The target is an acyl-CoA thioesterase from Verrucomicrobiota, possibly a single domain of it, and the binder is a 94-residue minibinder. All structures and binding effects described here were computed, not measured.

Target sequence: MESPRHRQTLEVAFGDTDASGWVHFPNIFRYVELAEHTFLSSRGIIVFDRNEGGWPRVNVSADFKRPLQLGDRIEVLLGISRIGAASVTWDFEIIGSDGELAASGSMTTVRVGPDGKPKILSEDERANLEGR

Starting binder: GLTIEFEEIDKDDDDGIETEYIFKVYKPKNSPPVSLFEASRIFDFLLSFVAKNKGLDKFELRVTYNEFSDYDDGLPSSDDKDPVIDLRIYKLKN

Folding the sequences together gives this model.
């Protein structure tokens, strides 16, 4: 990833792994979600507030190349490939503790109101996502 | 309910892939959305099925979950023919 919008460092916890000690692969989506939420918060965008709605995930595509293990220090690289009227498509890469690519993909989130229905991004939200 | 299509392709190619296992999962038209949580449980079931019945040691995965692709104005845009889940397991040569 050439110019990530955010880098999230984390350590693989025991609760993330199966009996083999390898990360149970759906937890990769939780790591990306953490990076997304951290980035949104750093840009002043409220991620979870019952009065503001949310950002559910509606599409995910991912390649898993290498396993991650308990105790690995990993890095989530997060970028934005598209900002729609009510949606954001994120690109992500997971870099293992050895510096090699473990997983990569894309994820689309939709801005919703408290009723769970799509909500057009505010000008402030859009500007913050665009880096303006 | 959900409909599962399964395909097994013997690759034995220079890319180091022995076999590709493909699962495509479809839901009925106008059925409620499958959450990513529910999709993750389906991924686990299918991966475990292959591990138990076909044997897996070294593998790579390609995973697609799709409820509302091309969602730009808040309206769903998925095609009835598109699977909600596409899981590909690339069994690597030892």
């Amino acid at each position: 990833m050439e110019s990530p919008r955010h880098r999230q460092t984390l350590e693989v916890a025991f609760g993330d792994t199966d009996a083999s000690g390898w990360v149970h692969f759906p937890n990769i989506f939780r790591y990306v979600e953490l990076a997304e939420h951290t980035f949104l918060s750093s840009r002043g965008i409220i991620v979870f507030d019952r009065n503001e709605g949310g950002w559910p995930r509606v599409n995910v595509s991912a390649d898993f190349k290498r396993p991650l293990q308990l105790g690995d220090r990993i890095e989530v690289l997060l970028g934005i490939s598209r900002i729609g009227a009510a949606s954001v498509t994120w690109d992500f890469e997971i870099i293992g503790s050895d510096g090699e690519l473990a997983a990569s993909g894309s994820m689309t989130t939709v801005r919703v109101g408290p009723d769970g229905k799509p909500k057009i991004l505010s000008e402030d939200e859009r500007a913050n996502l665009e880096g303006r | 309910g959900l409909t599962i299509e399964f395909e097994e392709i013997d690759k034995d190619d220079d890319d180091g892939i022995e076999t590709e296992y493909i699962f495509k999962v479809y839901k009925p038209k106008n059925s409620p959305p499958v959450s990513l949580f529910e999709a993750s449980r389906i991924f686990d079931f299918l991966l475990s099925f292959v591990a138990k019945n076909k044997g897996l040691d070294k593998f790579e995965l390609r995973v697609t979950y799709n409820e509302f692709s091309d969602y730009d104005d808040g309206l769903p845009s998925s095609d009835d023919k598109d699977p909600v889940i596409d899981l590909r397991i690339y069994k690597l040569k030892n």

The site combined a target strand, V58 to F64, with a neighboring helical patch of F25, P26 and F29. In the starting model, the binder's third strand paired with the target strand through the backbones of L61, V63 and Y65. Its first helix lay over target H24, F25 and P26, and the loop after the strand reached target V110 and P118. Each round mutated the best design so far, called the parent, which was replaced only when a variant improved on it.

The first round tried E67V, at the start of that loop, and the variant was predicted to bind worse. Valine kept the backbone hydrogen bond to target V58 and added packing against R57 and V58. However, the binder's helix lost the contacts of L36 with target R57 and V60 and of L47 with F25, which may have outweighed the local gain.

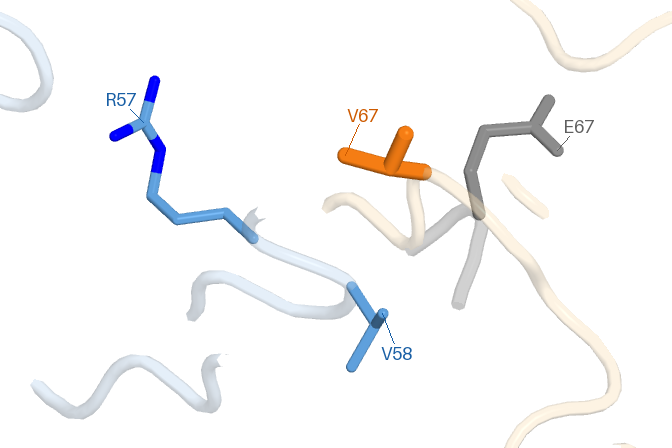
E67V near target R57 and V58, with the old binder overlaid on the new pose, the old side chain gray, the new one orange and target residues blue. These views use one predicted model apiece and draw its polar contacts as dashes; the discussion ignores those that don't recur across predictions.

Per the model, Y65D, in the pairing strand, lowered affinity sharply. Tyrosine had rested against target V58, N59 and V60, with backbone hydrogen bonds to N59 and V60. Aspartate held none of these, and the binder moved. A short, charged side chain was presumably a poor cover for this largely nonpolar surface.

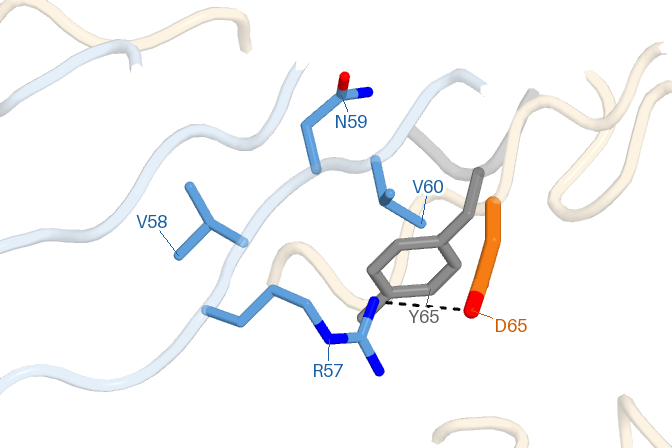
Y65D with target R57, V58, N59 and V60.

Y65I, at the same position, was expected to make a looser binder than the parent. Isoleucine kept the backbone bond to target V60 and touched V60 and F29, but gave up V58 and N59. Hydrophobicity alone seemed insufficient without the reach of the ring.

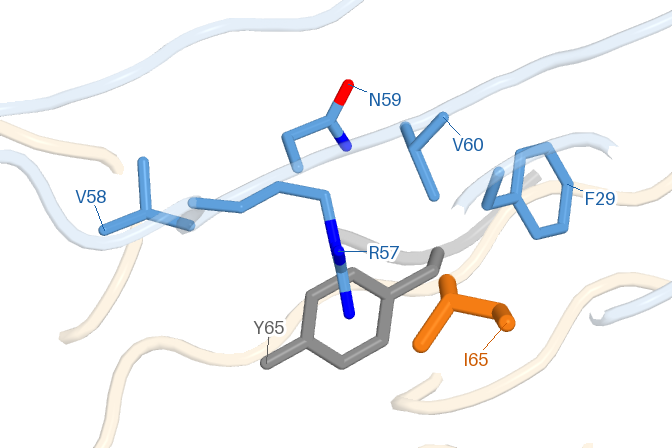
Y65I with target F29 and R57 through V60.

Carrying R62E, Y65Q, E67P and G74A, the binder formed a much weaker predicted interaction. Position 62 lost its salt bridge to target D63, now facing it with a like charge. Q65 made its backbone bond to target V58 instead of V60 as the binder shifted, and neither P67 nor A74 engaged the target. No single mutation could be blamed.

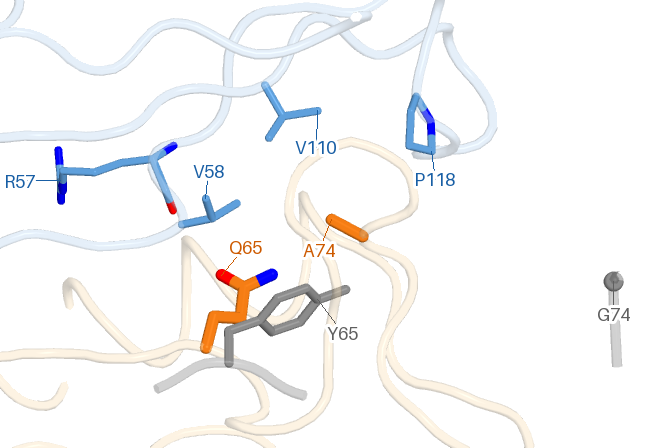
Y65Q and G74A with target R57, V58, V110 and P118, the old binder overlaid on the new pose.

The V63T variant, altered in the middle of the strand, was predicted to bind far worse. Threonine kept valine's contacts with target F25 and F64 and its backbone bond to A62, so the contacts explained little. The likely cost was burying a hydroxyl among aromatic rings in place of a methyl group.

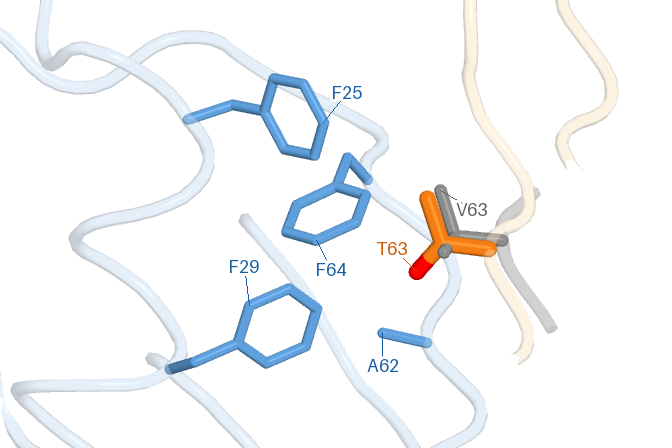
V63T with target F25, F29, A62 and F64.

In the model, L47Y, N66H, E67Q and Y71F together left affinity about unchanged. Y47 still met target F25, H66 traded a hydrogen bond to N59 for packing, and Q67 kept the backbone bond to V58. The ring at 71 moved from target V110 and P118 to V58, N59 and T108. The set was not kept.

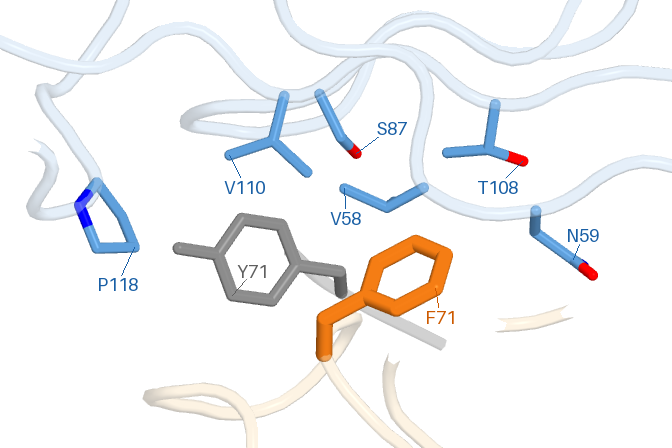
Y71F with target V58, N59, S87, T108, V110 and P118.

Y71S, in the loop, loosened the modelled binding. The tyrosine's contact with target V110 and P118 gave way to a backbone hydrogen bond with R82, while binder D70 gained a salt bridge to R82 and a hydrogen bond to S87. These polar links apparently did not repay the loss of an aromatic ring.

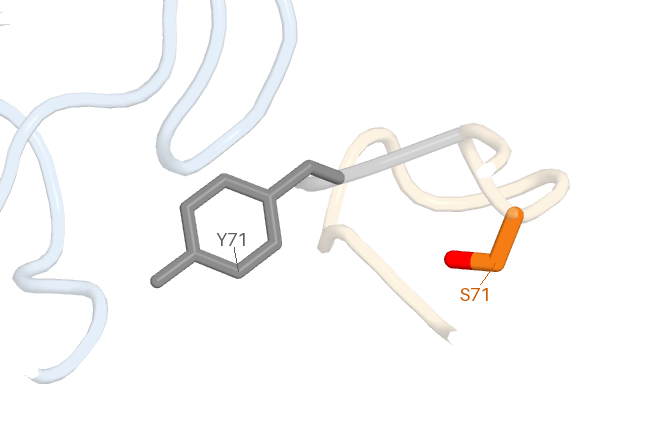
Y71S, with the old binder overlaid on the new pose and no target residue near enough to draw.

With Y65S, E67K, Y71V and D72F, the computed interaction was weaker than the parent's. S65 retained only its backbone bond to target V60, K67 merely grazed N59, and V71 left the surface. F72 picked up target P118, but the binder sat differently. Losing both tyrosines was a plausible cause, though not an isolated one.

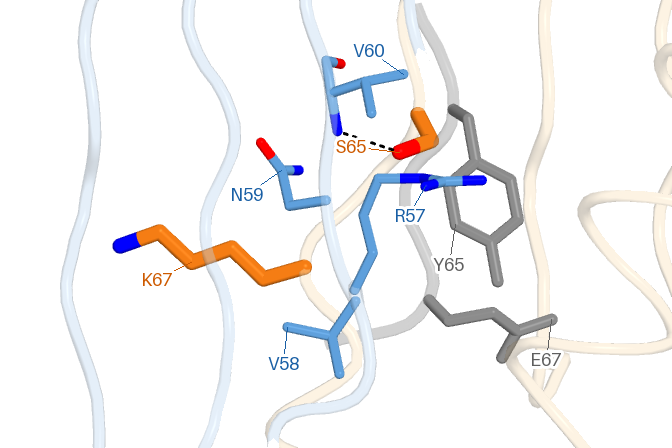
Y65S and E67K with target R57 through V60.

The variant with L36M, E60L, Y65L and D72A was predicted to bind worse. In a shifted pose, M36 in the helix moved from target R57 and V60 to P26 and F29. L60 stayed against target K65 but could not form glutamate's salt bridge. L65 kept its backbone bonds but, like isoleucine, favored target F29 and V60 over V58, and A72 only brushed G116.

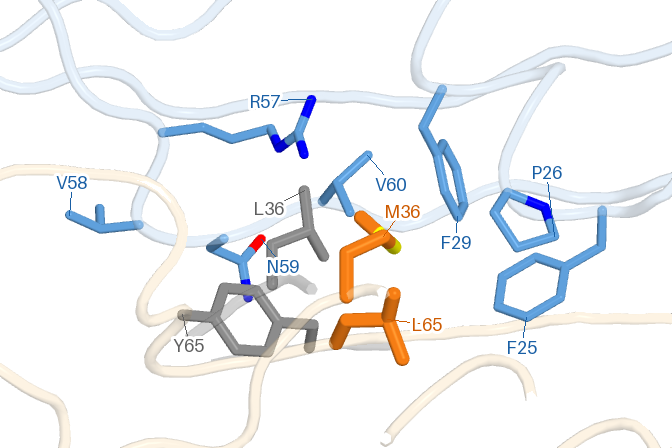
Y65L and L36M with target F25, P26, F29 and R57 through V60.

Per the model, D44S, in the helix, boosted affinity. Aspartate had both leaned against and hydrogen-bonded to target H24, whereas serine kept just the hydrogen bond. With no contact added, the benefit may have come from making that bond with a small, neutral group, which is cheaper to strip of water. This design became the parent.

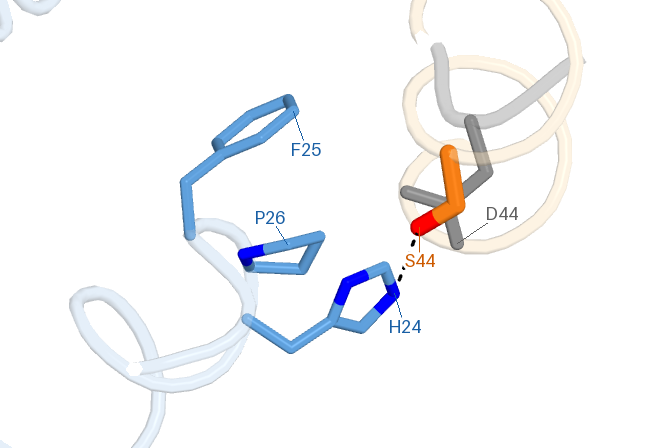
D44S with target H24, F25 and P26.

S44Q, Y65L, E67Y and F68I together were expected to make a much looser binder. The longer Q44 lost the hydrogen bond to target H24. L65 kept its backbone bonds but packed only with target F29, Y67 lay against R57 and V58 without the backbone bond, and I68 largely lost phenylalanine's hold on V58 and T108. Any of these could have contributed.

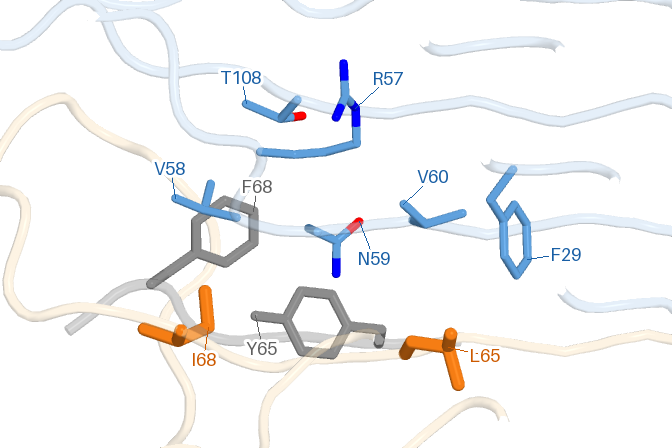
Y65L and F68I with target F29, R57 through V60 and T108.

Carrying L47W, F59G, E60L and E67R, the binder was predicted to interact more weakly than the parent. W47 still met target F25 and R67 still bonded to the V58 backbone, but L60 again lacked the salt bridge to K65. F59 had not engaged the target, and glycine scarcely did, though it may have destabilized the strand. The binder moved, separating its V63 from target F25 and its S40 from P26.

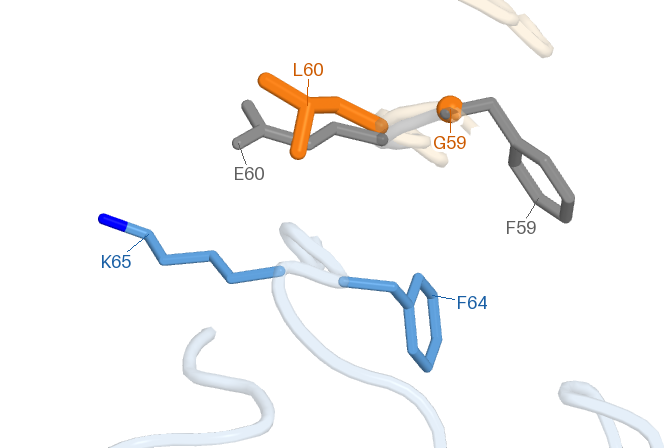
E60L and F59G with target F64 and K65.

The variant with L36F, F43M, V63I and T64Q was predicted to bind better. Each new residue kept its predecessor's target partners: F29, R57 and V60 for F36; F25 for M43; and F25, F29, A62 and F64 for I63. Q64 remained marginal. Elsewhere, binder R62 gained packing with target D63, and L75 with T108. Larger nonpolar groups at 36 and 63 may have filled the interface more snugly, but no mutation was tested alone. All four were carried forward.

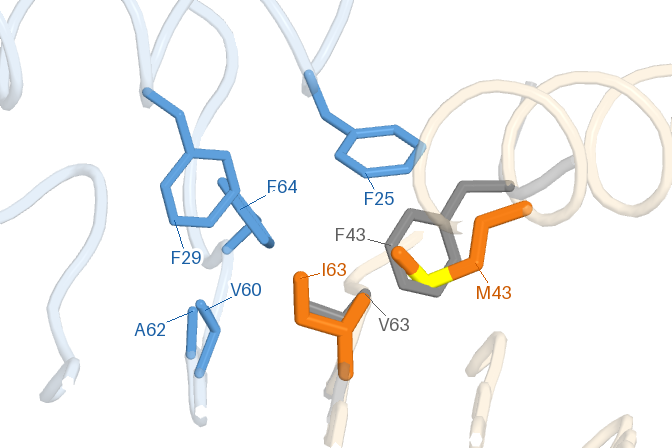
V63I and F43M with target F25, F29, V60, A62 and F64.

According to the model, E67N did not appreciably alter affinity. Asparagine preserved the backbone bond to target V58 and added some packing there, suggesting that glutamate's charge mattered little. The parent was retained.

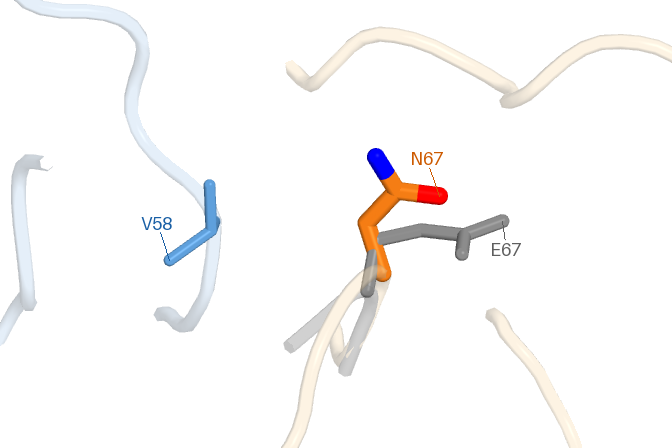
E67N with target V58.

F68E, in the loop, was expected to make the binder neither tighter nor looser. Phenylalanine had covered target V58, N59 and T108, while glutamate made no lasting contact. That packing appeared dispensable, and the mutation was not adopted.

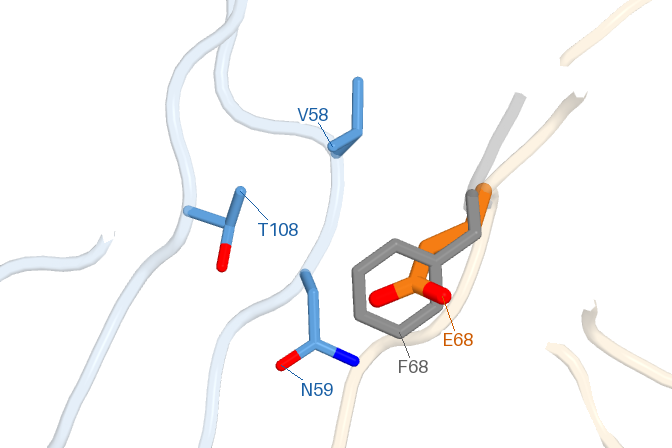
F68E with target V58, N59 and T108.

With L75H, further along the loop, the predicted interaction roughly matched the parent's. Histidine gave up leucine's contact with target T108, while binder D72 gained a salt bridge to R82. The changes may have offset each other or both been minor, and the parent stood.

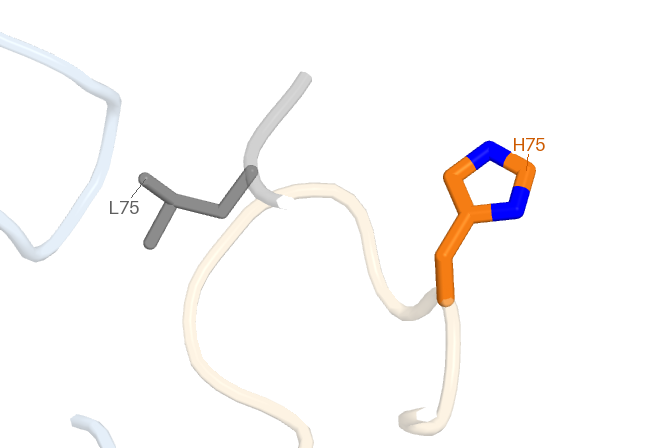
L75H, with the old binder overlaid on the new pose and no target residue close enough to show.

The N66P variant, changed at the end of the strand, was predicted to bind far worse. Asparagine had hydrogen-bonded to target N59, and with proline no reliable bound arrangement emerged. Histidine had been tolerated without that bond in an earlier combination, so the likelier cause was proline distorting the backbone between the pairing residues 65 and 67.

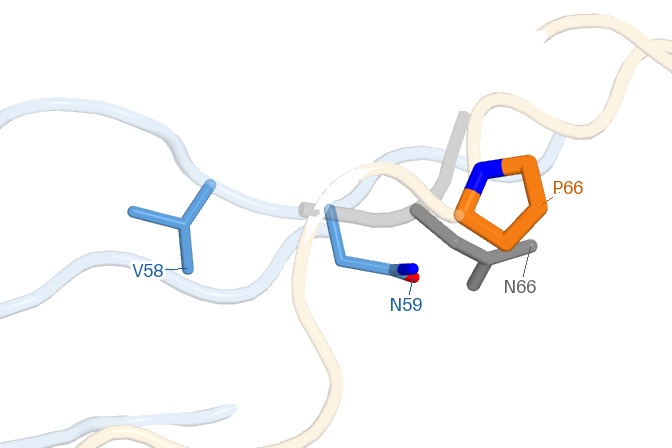
N66P with target V58 and N59.

Per the model, F68H left affinity about where it was. Histidine dropped the contacts with target V58, N59 and T108, and binder Y65 lost its backbone bond to N59. As with glutamate, the ring's packing seemed expendable, and the parent was unchanged.

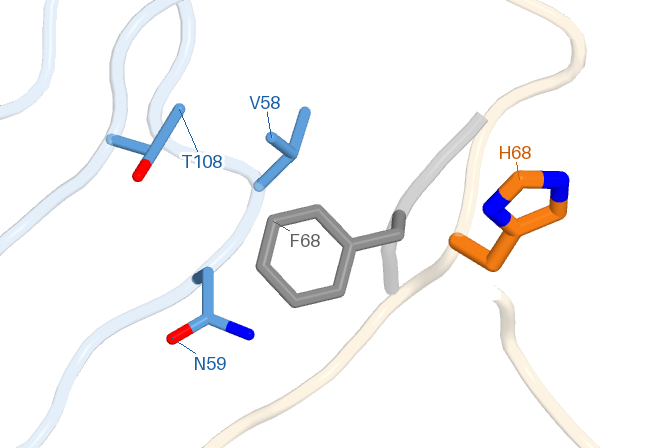
F68H with target V58, N59 and T108.

The best design overall carried L36F, F43M, D44S, V63I and T64Q. It was predicted to bind far better than the start, with a confidently modelled interface in which binder D73 also reached target R82 and the backbone of A85.

Final binder: GLTIEFEEIDKDDDDGIETEYIFKVYKPKNSPPVSFFEASRIMSFLLSFVAKNKGLDKFELRIQYNEFSDYDDGLPSSDDKDPVIDLRIYKLKN

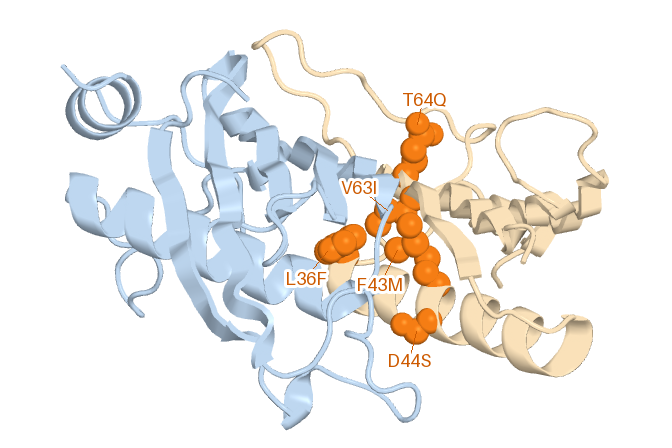
The final complex, with the target pale blue, the binder pale orange and side chains that differ from the start as orange spheres.

For this target, the predictions favored an intact strand pairing through binder positions 61, 63 and 65, with nonpolar side chains over target F25, F29, V60 and F64. They favored valine or isoleucine at 63, tyrosine at 65 and an aromatic ring at 71. In the helix, they preferred a small, neutral hydrogen-bonding residue at 44, facing target H24, and the best design had hydrophobic residues at 36, 43 and 47. The salt bridges from binder E60 to target K65 and from binder R62 to target D63 looked worth keeping, although they were only removed alongside other changes. Loop positions 68 and 75 tolerated polar replacements, and 67 accepted asparagine but fared worse with valine. The predictions argued most strongly against a hydroxyl at 63, aspartate at 65 and proline at 66.